Our starting design was a minibinder of 65 residues with three helices, modelled against a chemotaxis protein from Blautia, or possibly one domain of it.

The target: MTCMDLGETQRTAVLLEKQAGTLRTLSAELEEISRTLKRNETLLQAGTSVEKEAGTLAELSYIAGQMGRALEMAAVYEQQAEKRVTEQYEGSGRNYTAPETVLVDCAAWEHLPDDILIY

The starting binder: LLELYLRRTMPNPEQMLEFFRMAERLHRRYRRAVREHGPGSPEARRARRRFLRAGFEHLARNFSS

Structure prediction before any mutation:
């Protein structure tokens, strides 16, 4: 299964962006703890380990945020594509295929801006 | 530490752990492609597409419930 409906896609994007924010906050807190630990020679190695964990969380925060933005843009793209299909009907059809099952799939990724996932 | 965070904050922490492990691996490959070939290179663009496709497929598989 390689599709999500529009609502699922939008909710997942919000979740990932929320997780990104929380991870960024946790990373900042770990960096403060690391600095406190590194003031003490006995705790220097522990402080360094905490600093490494903070860096990992910051990277994962960025990845989650970028995936959330990518999902949001894919949802916009599919919403616009569905609108174009609806406008192209000659009035002969009912709402058989467009309104019930707006789906987002891998094809939407081909239209994402190149600036998503930038280092 | 990520595992403890996810187990406390999410209903399905195993699925998010799998996502982050996959994402970190593919992100490393993308960073390597950028380092070796440049950010606009065909290699970097291909690695970016693979990462985005794999991420989407994982989320679609696991968030459809």
């Amino acid at each position: 299964m390689t599709c999500m409906d529009l609502g699922e896609t939008q909710r997942t994007a919000v979740l990932l962006e929320k997780q990104a924010g929380t991870l960024r906050t946790l990373s900042a807190e770990l960096e403060e703890i690391s600095r406190t630990l590194k003031r003490n020679e006995t705790l220097l190695q522990a402080g360094t380990s905490v600093e490494k964990e903070a860096g990992t969380l910051a990277e994962l925060s960025y990845i989650a945020g970028q995936m959330g933005r990518a999902l949001e843009m894919a949802a916009v793209y599919e919403q616009q594509a569905e609108k174009r299909v609806t406008e192209q009907y000659e009035g002969s059809g009912r709402n058989y295929t467009a309104p019930e099952t707006v789906l987002v799939d891998c094809a939407a990724w081909e239209h994402l801006p190149d600036d998503i996932l930038i280092y | 530490l990520l595992e403890l965070y996810l187990r406390r904050t999410m209903p399905n922490p195993e699925q998010m752990l799998e996502f982050f492990r996959m994402a970190e691996r593919l992100h490393r490959r993308y960073r390597r492609a950028v380092r070796e070939h440049g950010p606009g290179s065909p290699e970097a663009r291909r690695a970016r597409r693979r990462f985005l496709r794999a991420g989407f497929e994982h989320l679609a598989r696991n968030f459809s419930s």

Every structure and binding effect that follows was computed, and none was measured.

The binder lay along a largely hydrophobic surface. Its Phe20 rested on target Leu23, Leu60 and Ala64, its Phe51 on Ile63, Met67 and Leu117, and its Phe56 in a patch including Met4, Leu71 and Trp109. Among the polar contacts, binder Tyr5 hydrogen-bonded to target Gln19, while binder Glu24, His27 and Arg31 gathered around target Glu59.

## Mutant 1: L1Y

We began with L1Y, which scored below the starting design. Binder Leu1 had leaned on target Leu30. With tyrosine, the binder could not be placed reliably, so there were no new contacts to explain the loss.

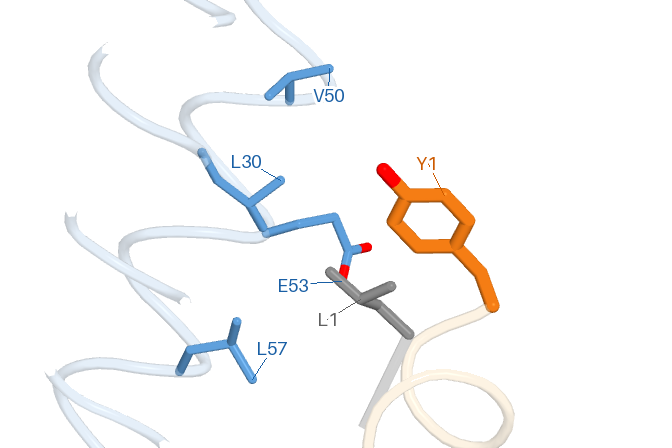
L1Y near target Leu30, Glu53 and Leu57, with the old side chain gray, the new one orange and target residues blue. Here and below, any dashes link polar atoms that lie close in one sampled model; a bond that most other predictions lack is treated as absent in the text.

## Mutant 2: F20R

F20R brought a large predicted loss. The binder's ring had covered target Leu23, Leu60 and Ala64, and the mutant had no dependable pose. Burying a charge among those nonpolar side chains was probably too costly.

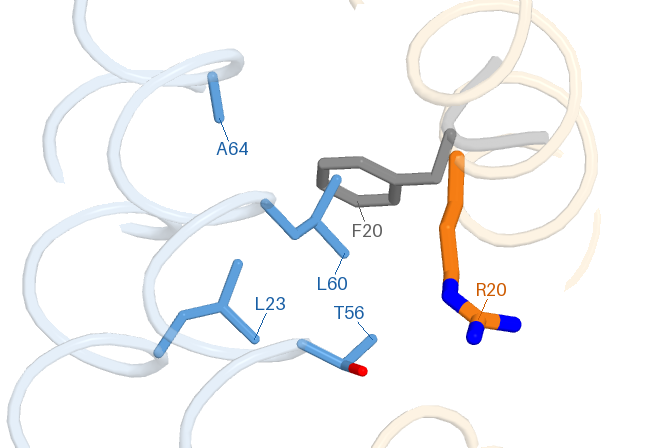
F20R beside target Leu23, Leu60 and Ala64.

## Mutant 3: F51P, F63Y

Together, F51P and F63Y scored far below the start. Binder Phe51 had met target Ile63, Met67 and Leu117, and binder Phe63 had met Leu15, but the new arrangement was uncertain. Proline may have disrupted the third helix, though neither mutation was tested alone.

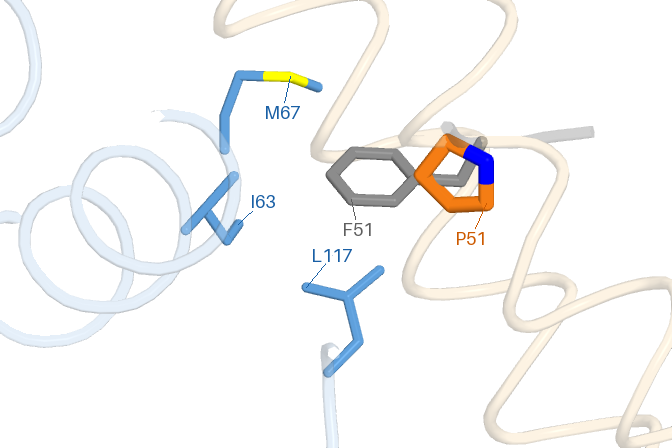
F51P beside target Ile63, Met67 and Leu117.

## Mutant 4: E24R

With E24R, predicted affinity rose sharply. Consider the charges: binder Glu24 had sat close to target Glu59, negative against negative. Arginine formed a salt bridge there and lay against target Leu60 and Ile63. Binder Arg28 also paired with Glu59, although binder His27 lost its hydrogen bond to it. Turning repulsion into attraction likely drove the gain, and this mutant became the current lead.

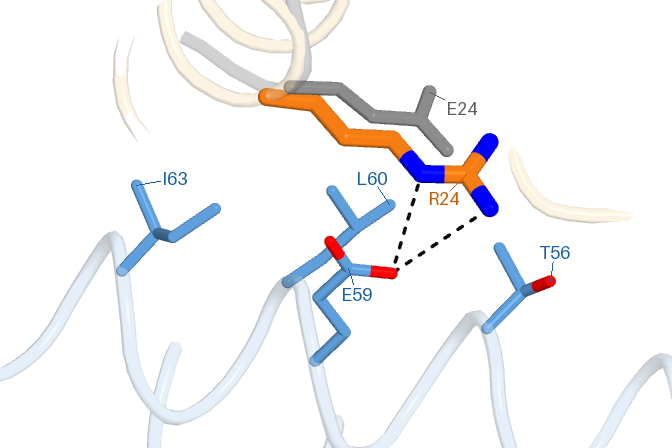
E24R with target Glu59, Leu60 and Ile63.

## Mutant 5: M10V, H27Y, L52F

Adding M10V, H27Y and L52F gave a predicted gain. Binder Leu52 had only grazed the target, whereas phenylalanine settled against Met67, Ala70, Trp109, Leu112, Ile116 and Leu117. Binder Tyr27 added packing against target Glu59, while Val10 gave up methionine's contact with target Leu15. Better filling at position 52 was a plausible cause, but the mutations came together, and all three joined the current lead.

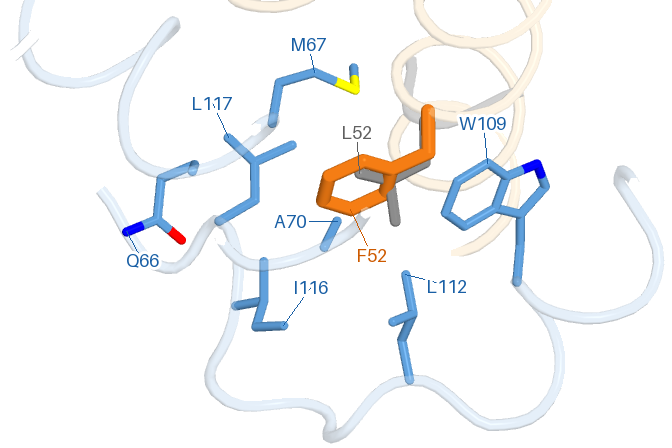
L52F among target Met67, Ala70, Trp109, Leu112, Ile116 and Leu117.

## Mutant 6: F20R, Y30M, L59F

The combination of F20R, Y30M and L59F was predicted to be strongly deleterious. Binder Arg20 kept only target Leu60, Met30 lost tyrosine's hydrogen bond to the target's Leu117 backbone, and Phe59 traded target Met67 for Leu16. Given its effect alone, F20R could have explained much of this.

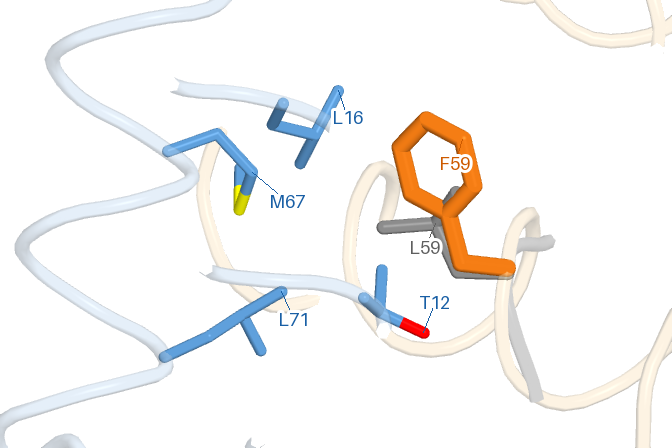
L59F near target Thr12, Leu16 and Met67.

## Mutant 7: L4A

L4A was predicted to be neutral. Neither side chain made steady contact with the target, which suggested a tolerant position. The current lead kept its leucine.

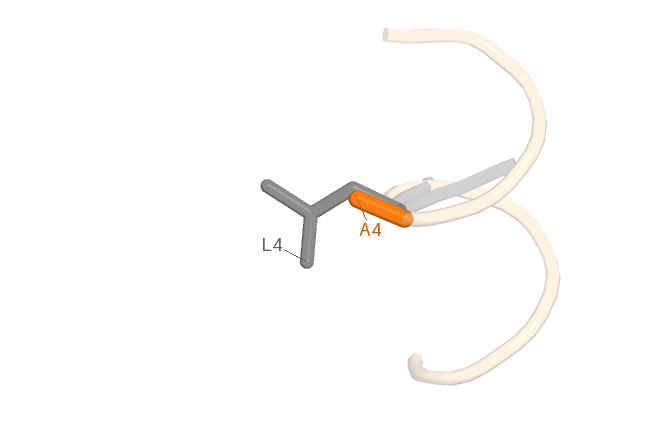
L4A, with no target residue near enough to draw.

## Mutant 8: A54E

A54E scored about level with the current lead and was not kept. Binder position 54 had no lasting target contact before or after, and a new hydrogen bond from binder Ser65 to target Glu8 brought no evident advantage.

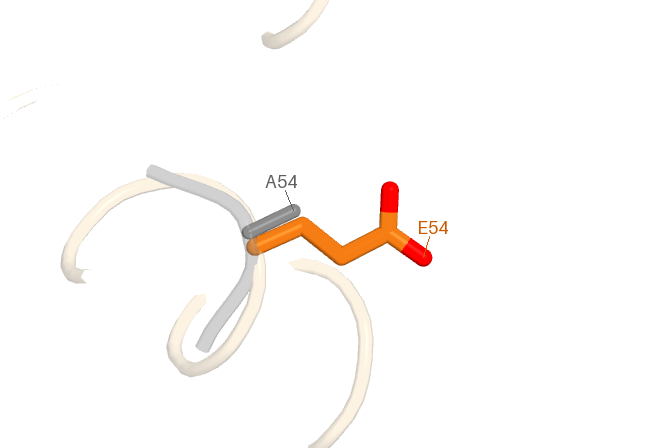
A54E, with no target residue within drawing range.

## Mutant 9: Y5Q, L6V

Y5Q with L6V made the design more likely to bind, by the model. Binder Gln5 retained target Thr22 and Leu26 but released Gln19 and Leu23, while position 6 still only brushed Gln19. Neighbours appeared to compensate: binder Leu2 reached target Leu23, Thr9 hydrogen-bonded to target Gln19, and Val10 met target Leu15. Perhaps the first helix sat better as a whole. Both mutations entered the current lead.

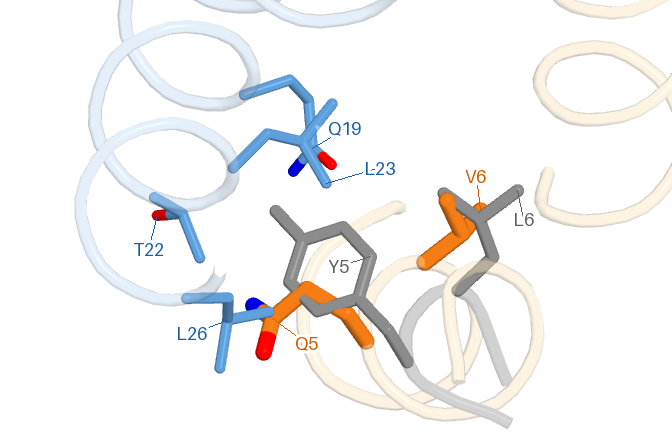
Y5Q and L6V facing target Gln19, Thr22, Leu23 and Leu26.

## Mutant 10: Y30E, F52L, R53K

With Y30E, F52L and R53K, predicted affinity fell. Binder Glu30 lost the hydrogen bond to target Leu117, and Leu52 held only target Ala70 and Trp109. Binder Lys53 exchanged packing on target Cys106 and Trp109 for a salt bridge with Glu110, apparently too little compensation.

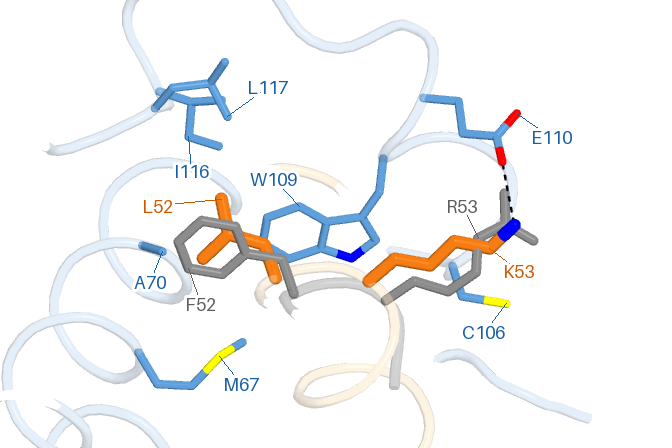
F52L and R53K near target Ala70, Cys106, Trp109 and Glu110.

## Mutant 11: F52V, E57N

F52V plus E57N scored below the current lead. Of phenylalanine's partners, binder Val52 retained just target Trp109. Binder position 57 was peripheral either way, so an underfilled hydrophobic patch seemed the likelier cause.

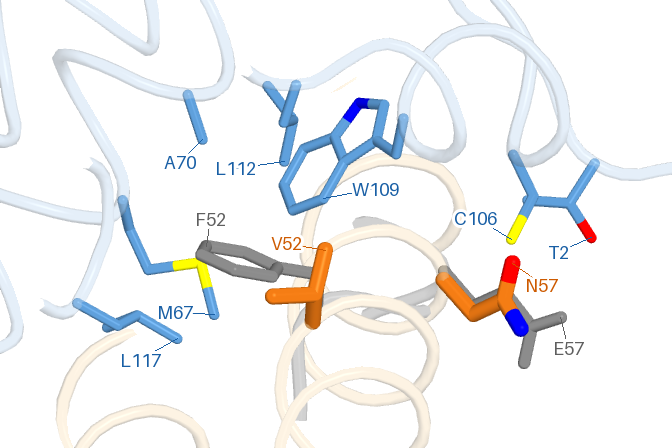
F52V and E57N near target Thr2, Met67, Cys106 and Trp109.

## Mutant 12: A23D, F56L, S65H

A23D, F56L and S65H produced a large predicted loss, and no reliable pose emerged. Shrinking binder Phe56 may have loosened its broad contact around target Met4, Leu71 and Trp109, and binder Asp23 may have put a charge near target Ile63. We could not separate these effects from that of S65H.

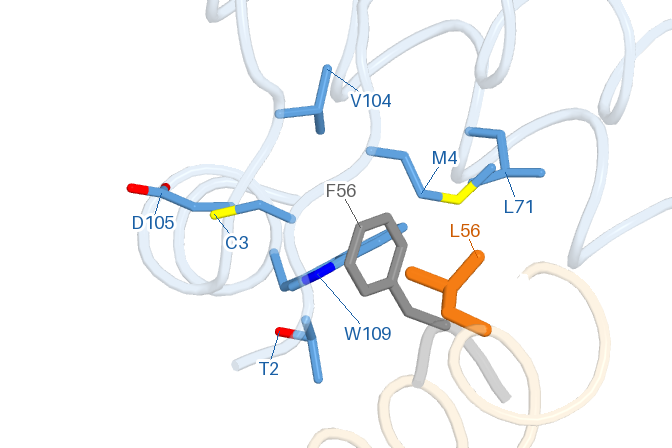
F56L among target Met4, Leu71, Val104 and Trp109.

## Mutant 13: Q5Y, R8A, F52L

Q5Y, R8A and F52L were jointly predicted to be deleterious. Binder Tyr5 regained its hydrogen bond to target Gln19, but the contacts recently acquired by binder Leu2, Thr9 and Val10 disappeared. Binder Leu52 scarcely reached its patch, and position 8 stayed off the interface. Either reversion could have contributed.

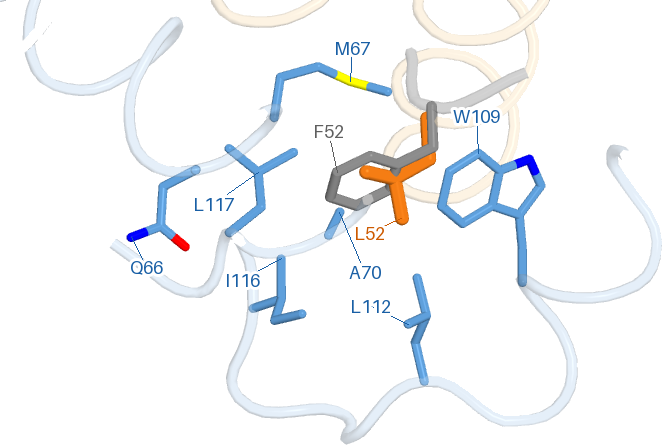
F52L facing target Met67, Ala70, Trp109 and Leu112.

## Mutant 14: F20K, Y30F, R48Q

Next came F20K, Y30F and R48Q, which scored far below the current lead and left the pose unresolved. Binder Tyr30 had hydrogen-bonded to the target backbone at Leu117, and binder Arg48 at Pro113 and Ile116. Those bonds may have suffered, while lysine brought a charge to a position facing nonpolar residues.

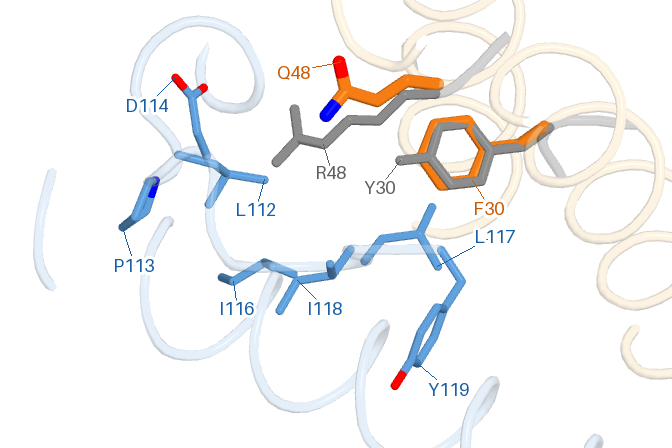
R48Q and Y30F, laid onto the earlier design's pose, near target Pro113, Ile116, Leu117 and Tyr119.

## Mutant 15: R24Y, Y27N, Y30L

After R24Y, Y27N and Y30L, predicted affinity fell steeply. Binder Tyr24 could not form the salt bridge with target Glu59, Asn27 kept only target Ile63, and Leu30 touched target Leu117 without the hydrogen bond. Together these losses probably outweighed a new salt bridge from binder Arg48 to target Asp114.

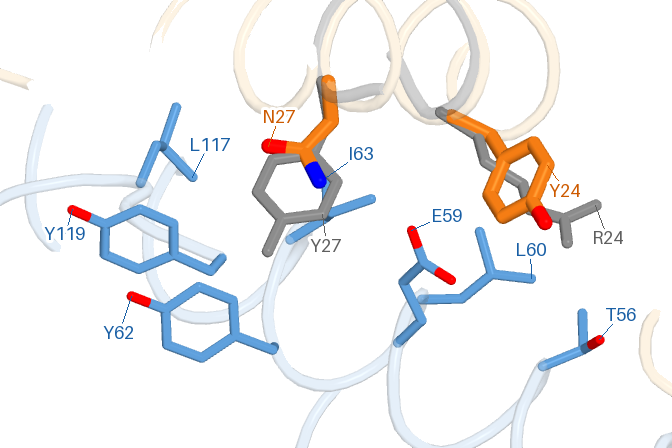
Y27N and R24Y beside target Glu59, Leu60, Tyr62 and Ile63.

## Mutant 16: V10D, F20Y

V10D with F20Y was less likely to bind, by the model. Both new side chains hydrogen-bonded to target Gln19, and binder Tyr20 preserved the ring's packing. However, binder Thr9 lost its own bond to Gln19, and packing against target Leu15 and Leu16 thinned. The added polar groups may not have repaid the cost of shedding water.

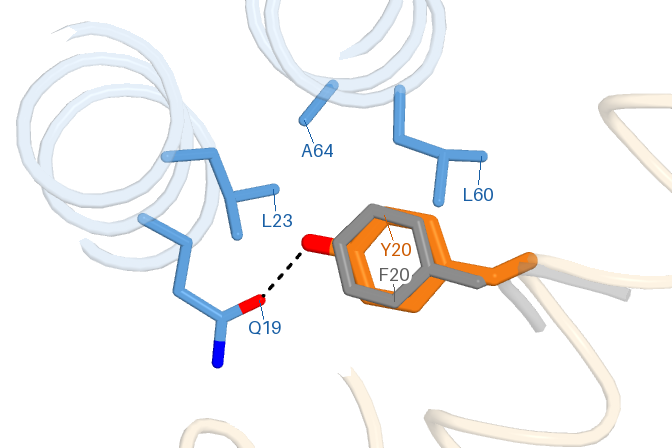
F20Y with target Gln19, Leu23, Leu60 and Ala64.

## Mutant 17: F20G, R24K, L59H

For F20G, R24K and L59H, the predicted loss was large. Binder Gly20 hardly reached target Leu60, Lys24 touched target Glu59 without a salt bridge, and His59 exchanged target Met67 for Met4 and Leu16. A cavity left by the missing ring was one plausible cause among several.

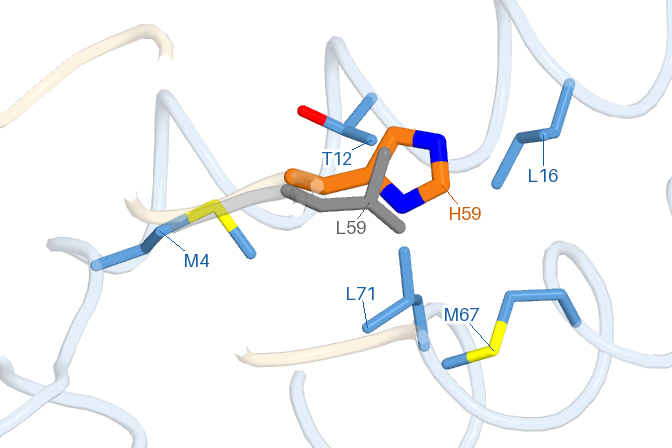
L59H near target Met4, Thr12, Leu16 and Met67.

## Mutant 18: Y27L, F51L, E57D

Y27L, F51L and E57D scored far below the current lead. Binder Leu27 lost target Glu59 and Leu117, Leu51 lost target Ile63 and Met67, and binder position 57 remained marginal. Leucine, though hydrophobic, seemingly lacked the reach of the rings.

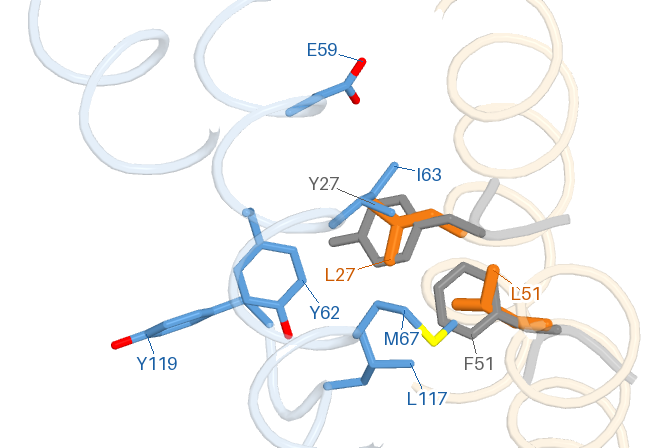
Y27L and F51L around target Tyr62, Ile63, Met67 and Leu117.

## What this target wants

The best design was mutant 9, which carried Y5Q, L6V, M10V, E24R, H27Y and L52F. It scored far above the start, with a confidently predicted interface.

Its sequence: LLELQVRRTVPNPEQMLEFFRMARRLYRRYRRAVREHGPGSPEARRARRRFFRAGFEHLARNFSS

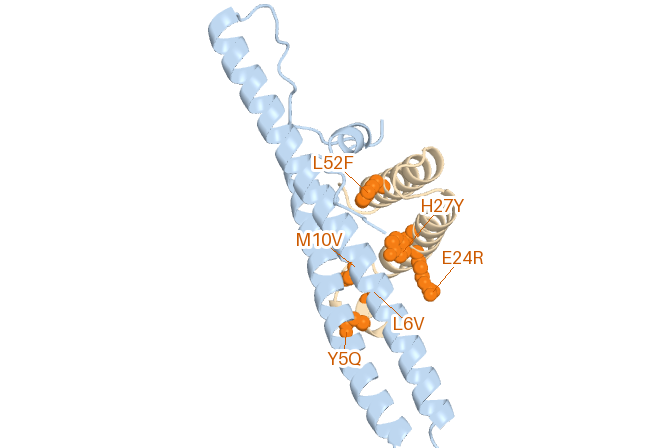
The final complex, with the target pale blue, the binder pale orange and side chains that differ from the start as orange spheres.

So what should we take away? The predictions favored phenylalanines on the target's hydrophobic surface: binder Phe20 against Leu23, Leu60 and Ala64, binder Phe51 and Phe52 around Met67 and Leu117, and binder Phe56 by Met4 and Trp109. Of these, only position 20 was tested alone. They also favored arginine at binder position 24, opposite target Glu59, the clearest gain from a single mutation.

On the less direct evidence of combined mutations, they favored binder Tyr27 across target Tyr62 and Ile63, binder Tyr30 and Arg48 as hydrogen-bond donors to the backbone of the target's tail, and the binder's Gln5 and Val6 as a pair.

By the same predictions, the things to avoid in the binder were an acid facing target Glu59, a charge at position 20, tyrosine in place of Leu1 and, probably, proline within the third helix or smaller side chains wherever a ring filled the hydrophobic core of the interface.